# Editing a minibinder against a probable transcriptional regulator from Geofilum rubicundum

The starting design is a 93-residue helical minibinder that lays its second and third helices against a largely aromatic face of this target. None of these binders has been made or tested, so structures and outcomes alike are computed.

Target: MIKTDNEQWPDHWIELFGHFHDTLFQHYDEALSGTKHIVLKMQSFWEYFSRLFSNPHKAHKIIKKARSISAYHEAVRTILAGERV

Starting design: SVLQEPFEEYRQLSESSLAFLIYVVRENLRAIREGGEEEIRRISDEEERRALEREREQDIRFLRRLLRLVEIAYRRKRRRRRRRRRRRRRRRQ

Modelled complex:
Amino acid sequence: MIKTDNEQWPDHWIELFGHFHDTLFQHYDEALSGTKHIVLKMQSFWEYFSRLFSNPHKAHKIIKKARSISAYHEAVRTILAGERV
Amino acid sequence: SVLQEPFEEYRQLSESSLAFLIYVVRENLRAIREGGEEEIRRISDEEERRALEREREQDIRFLRRLLRLVEIAYRRKRRRRRRRRRRRRRRRQ
């Protein structure tokens, strides 16, 4: 079910997504020991997350540029802030 | 654990907010199943393929747990709405 087709989401859906994202991030930050890099793992989810946003290609592009944990969080913040407009 | 605190927040959310979260989790589950199959087909090394399959199964298991928690809260909200409609009906009689 895609947002643009026929569904209205709650007014605060961006904040709800943020909470879901943070839960997922924390889970993988705790679960990935050894060889996995959390930024790469989270970036793979953005193939699907980007579809929630008004410009999916832009959102995914911003995420793919991130090369550190701090850059990743900044990218997410940028995407969420841009959608709130 | 990481799921305990979000569960308490889910109980505070509206029915529509819970429906949105259910949608997001379900879409992620579908995508992992479809994307995982393609990625696995490209891997010839057996040990690497098995490691990726285990990772995919862990992702699915976690998301299913999260989905269950959100669905429980969602069903509770629907039961409360049905009780309110029954009370309105009795007042009009």

On the binder's second helix, F20 nestles among target W9, P10, W13 and L16, while V24 and V25 meet target F20. Further along, binder N28, A31 and I32 touch target F49, Y48 and F45, respectively. On the third helix, binder E55 and D59 form salt bridges with target K41. Each mutant is made from the best design so far and compared with it, and all edits are to the binder.

## E55->P

Problem: How would E55->P change the predicted interaction with the target?

Solution: It would weaken it. Proline cannot keep glutamate's salt bridge and only grazes target K41. It also fits poorly within helices, which may add to the cost.

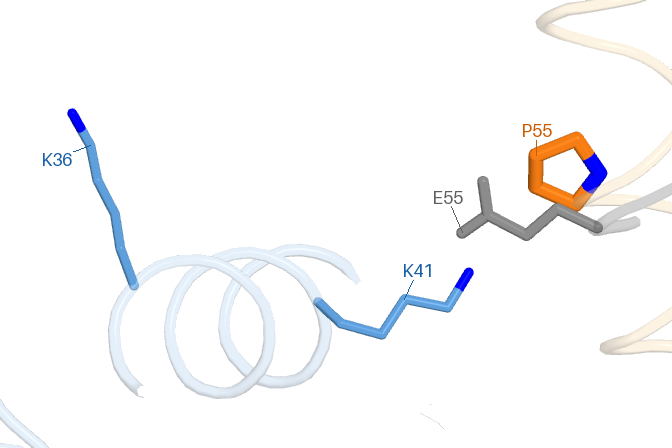
E55->P near target K36 and K41, with the old side chain gray, the new one orange and target residues blue. Only one of the repeated predictions is pictured each time, with dashes for its possible hydrogen bonds; the text follows the consensus of the predictions, so the two can differ.

## V24->T

Problem: Identify the impact of V24->T on binding strength.

Solution: Predicted strength falls sharply, and no reliable pose emerges. Valine packs against target F20 and L52. Threonine has a similar shape but swaps a methyl for a hydroxyl, which is probably costly to bury there.

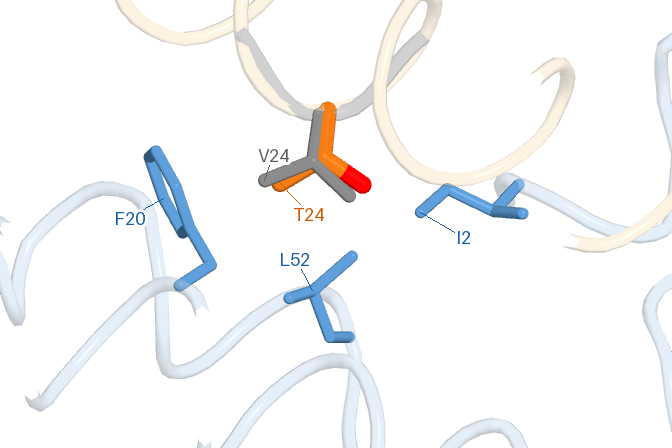
V24->T with target I2, F20 and L52.

## S17->R + V24->R

Problem: Say whether S17->R + V24->R raises binding.

Solution: It doesn't; predicted binding drops steeply, with no dependable pose. Binder S17 normally hydrogen-bonds to target H12 and touches L16, while binder V24 occupies a hydrophobic spot. Long, charged arginines plausibly suit neither site, though their effects cannot be separated.

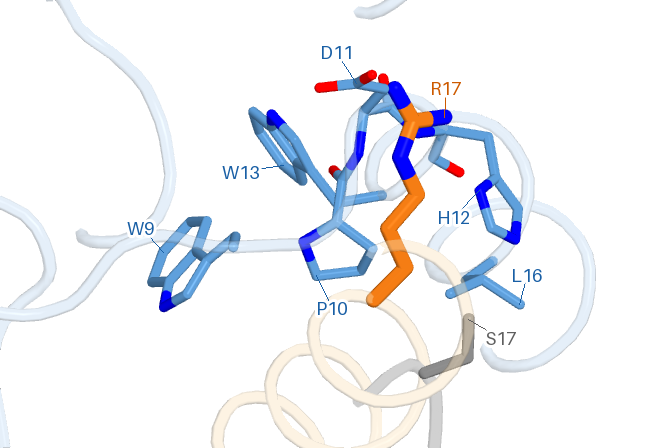
S17->R, overlaid on the earlier pose, with target H12, W13 and L16.

## E55->K

Problem: Briefly: E55->K and binding?

Solution: It is predicted to impair binding severely, leaving the pose uncertain. A positive charge replaces the negative partner of target K41, probably turning attraction into repulsion.

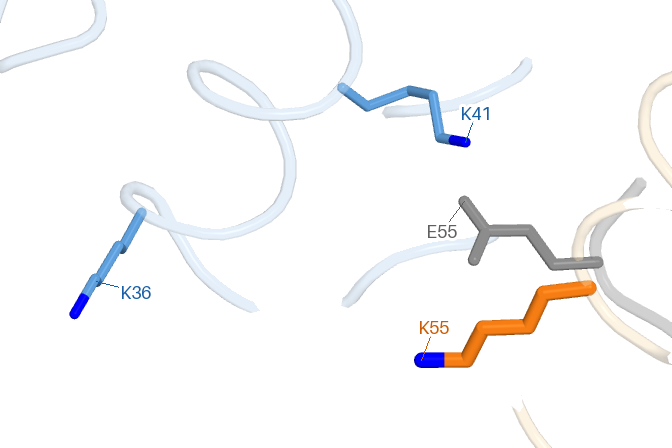
E55->K with target K36 and K41.

## Y23->G + I40->L + I60->V + R87->K

Problem: How would Y23->G + I40->L + I60->V + R87->K change the interaction?

Solution: It would weaken it greatly in the prediction, which finds no convincing pose. Of these residues, only binder Y23 steadily touches the target, at W9. Glycine removes that ring and may loosen the helix, making it the likeliest cause, but it is not tested alone.

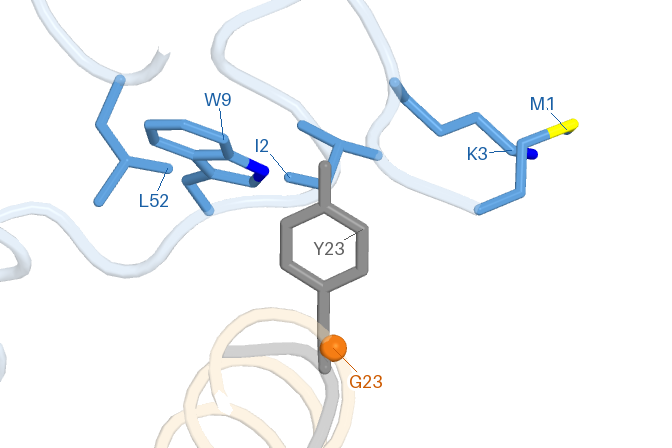
Y23->G with target W9 and L52.

## L13->F + V25->A + N28->D + E55->R

Problem: Identify the impact of L13->F + V25->A + N28->D + E55->R on binding strength.

Solution: Computed strength decreases greatly, and no pose is trustworthy. The edits add bulk by target L16, trim the packing on target F20, put a charge beside target F49 and reverse the charge facing target K41. Any could contribute, and the reversal echoes E55->K.

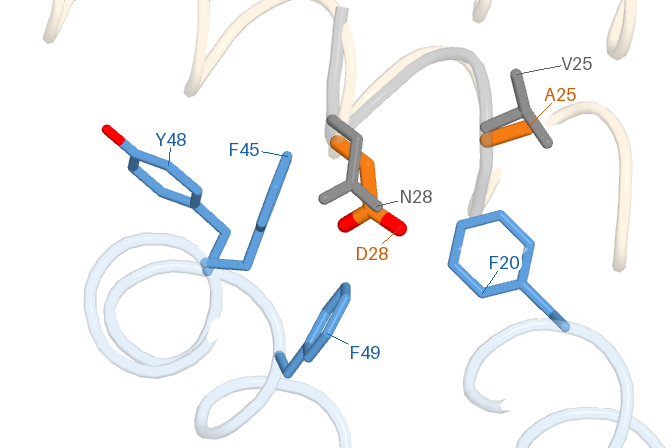
N28->D and V25->A, overlaid on the earlier pose, with target F20, F45, Y48 and F49.

## N28->Q

Problem: Say whether N28->Q raises binding.

Solution: It does, in the prediction. Asparagine rests on target F49, whereas glutamine reaches target F45, which binder I32 stops touching. The extra methylene may fit the neutral amide better among these rings. This mutant becomes the best design so far.

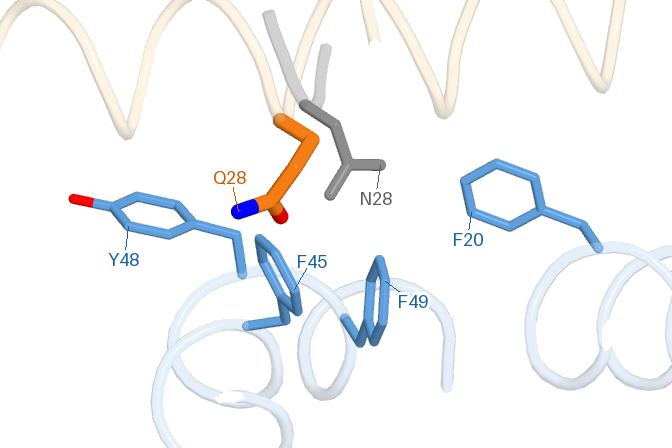
N28->Q with target F45, Y48 and F49.

## S17->V

Problem: Briefly: S17->V and binding?

Solution: It impairs modelled binding. Serine lies against target L16, but valine meets target W9 in a different pose. A branched, nonpolar side chain may fit the original arrangement poorly.

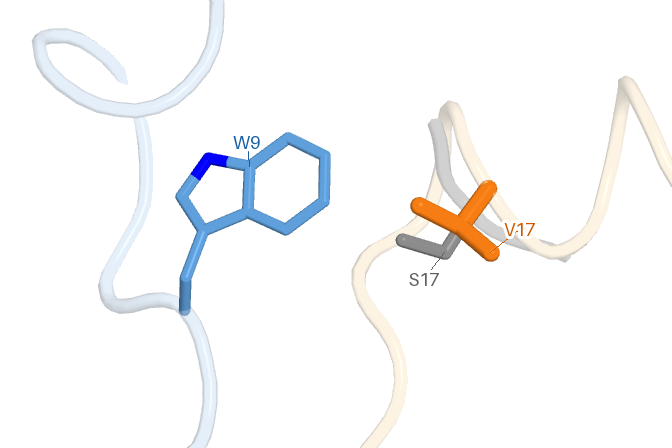
S17->V with target W9, the old binder overlaid on the new pose.

## F20->Y

Problem: How would F20->Y change the interaction?

Solution: It would weaken it greatly, according to the prediction. The ring leaves the pocket of target W9, P10, W13 and L16, instead touching target L52 and hydrogen-bonding to the backbone of target Y48. As the pose shifts, binder Y10, L21 and V24 gain contacts while V2, S17 and Y23 lose some. The pocket probably cannot accommodate the hydroxyl.

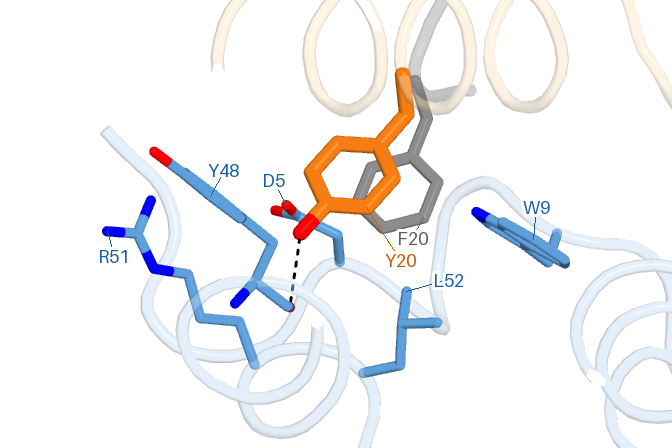
F20->Y with target W9, Y48 and L52, the old binder overlaid on the new pose.

## E55->L

Problem: Identify the impact of E55->L on binding strength.

Solution: Predicted strength decreases sharply. Leucine hardly reaches target K41, and binder V2 loses target H27. Every replacement at binder position 55 removes the salt bridge, suggesting that the negative charge matters. The contacts do not explain why proline costs less.

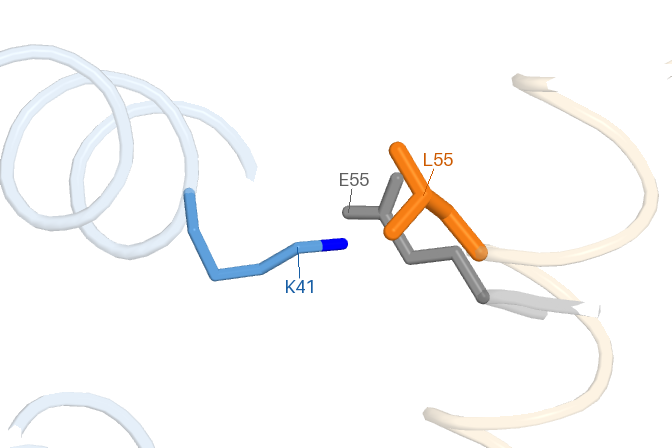
E55->L with target K41.

## E9->S + S17->Y + A31->W + F62->V

Problem: Say whether E9->S + S17->Y + A31->W + F62->V raises binding.

Solution: It doesn't; computed binding falls far, with no credible pose. Binder E9 hydrogen-bonds to target H19 and binder F62 covers target L24 and H27, and both shrink. Meanwhile, large rings replace small residues facing target L16 and Y48. Lost contacts and crowding may both contribute.

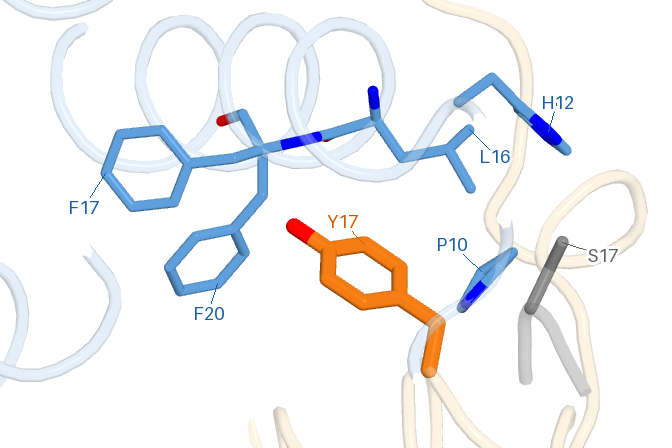
S17->Y with target H12, L16 and F17.

## F20->W

Problem: Briefly: F20->W and binding?

Solution: It improves predicted binding. Tryptophan keeps phenylalanine's contacts with target W9, P10, W13 and L16 and adds F17, although binder Y23 loses target W9. Its broader ring seems to fill the pocket better, without tyrosine's projecting hydroxyl. This edit is carried forward.

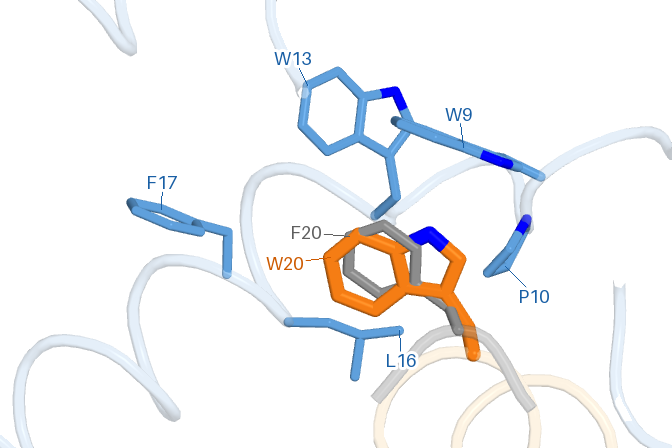
F20->W with target W9, P10, W13, L16 and F17.

## E9->Y + E53->R

Problem: How would E9->Y + E53->R change the interaction?

Solution: It would strengthen it, in the prediction. Tyrosine packs on target H19 without glutamate's hydrogen bond, and binder position 53 makes no lasting target contact before or after. Binder L63 gains target F20, and binder L66 gains target T23. Ring packing may help, but neither edit is isolated. Both are kept.

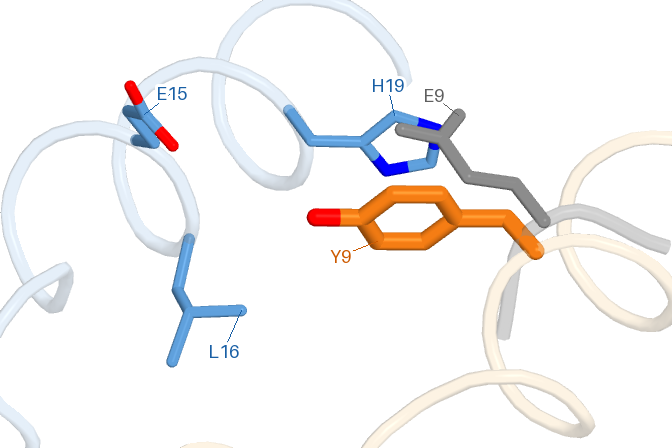
E9->Y with target E15, L16 and H19.

## V2->I

Problem: Identify the impact of V2->I on binding strength.

Solution: Predicted strength is essentially unaffected. Valine at this stage only brushes target E30, while isoleucine packs on target Q26 and H27. Packing by the binder's tip apparently adds little, and valine stays.

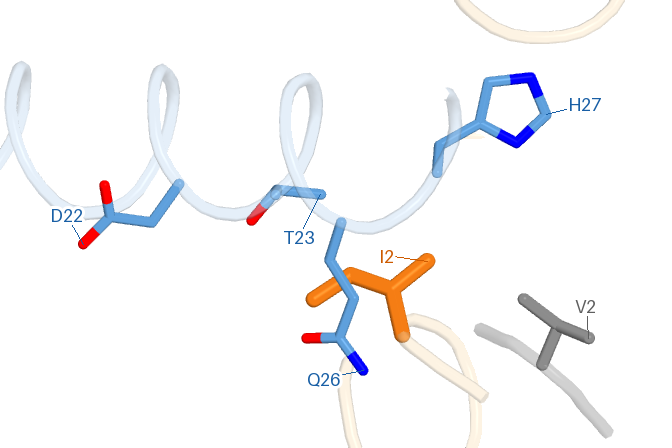
V2->I with target Q26 and H27, the old binder overlaid on the new pose.

## R33->K

Problem: Say whether R33->K raises binding.

Solution: It doesn't; modelled binding is about flat. Both side chains are positive and neither steadily touches the target. Arginine stays.

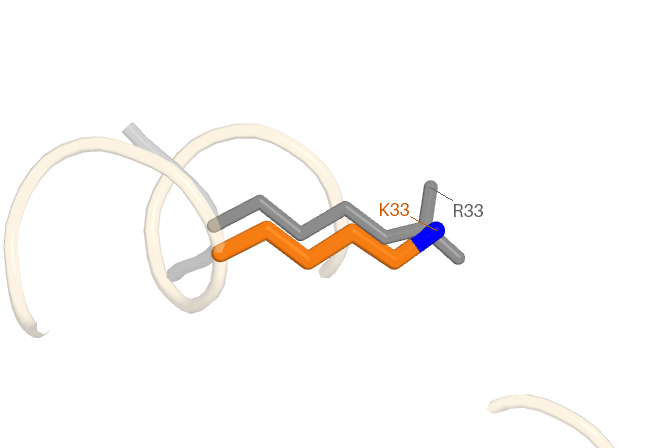
R33->K, with no target residue close enough to draw.

## P6->A + E27->G + L29->I + E57->R

Problem: Briefly: P6->A + E27->G + L29->I + E57->R and binding?

Solution: Together they improve predicted binding. Proline's packing on target T23 gives way to alanine's faint contact with target H19 and T23. Glycine just brushes target Y48, where glutamate had no steady contact, and binder positions 29 and 57 remain without any. These contacts do not explain the gain. All four edits are kept.

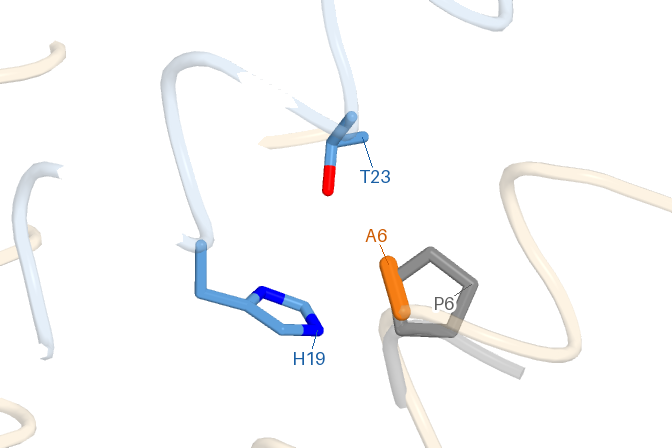
P6->A with target H19 and T23.

## What this target wants

The best design overall carries P6->A + E9->Y + F20->W + E27->G + N28->Q + L29->I + E53->R + E57->R. It is predicted to bind far better than the start, with a confidently modelled interface.

Final design: SVLQEAFEYYRQLSESSLAWLIYVVRGQIRAIREGGEEEIRRISDEEERRALRRERRQDIRFLRRLLRLVEIAYRRKRRRRRRRRRRRRRRRQ

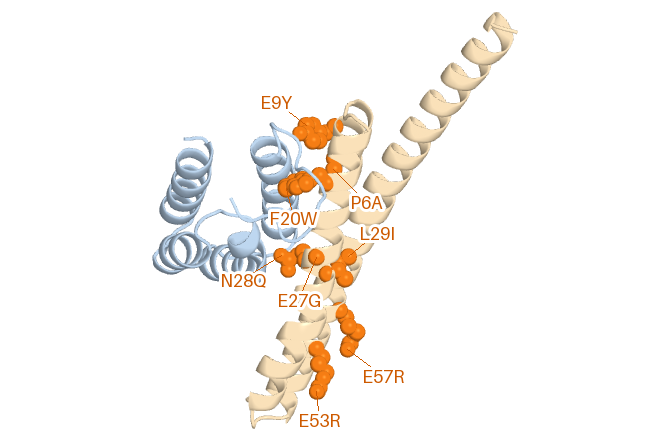
The final complex, with the target pale blue, the binder pale orange and side chains that differ from the start as orange spheres.

The predictions favor a large aromatic at binder position 20, with tryptophan best among those tried, filling the pocket of target W9, P10, W13, L16 and F17. They favor nonpolar valine at binder 24 against target F20 and L52, and glutamine at binder 28, which ends up among target F45, Y48 and F49. Binder 55 does best with glutamate, joining binder D59 at target K41, and binder 17 with small, polar serine by target H12 and L16.

Binder Y9 on target H19, Y23 on target W9, and F62, L63 and L66 along target F20, T23, L24 and H27 add packing, though none is tested alone. The predictions disfavor a hydroxyl at binder 20 or 24, a bulkier residue at 17, and any loss or reversal of the negative charge at 55.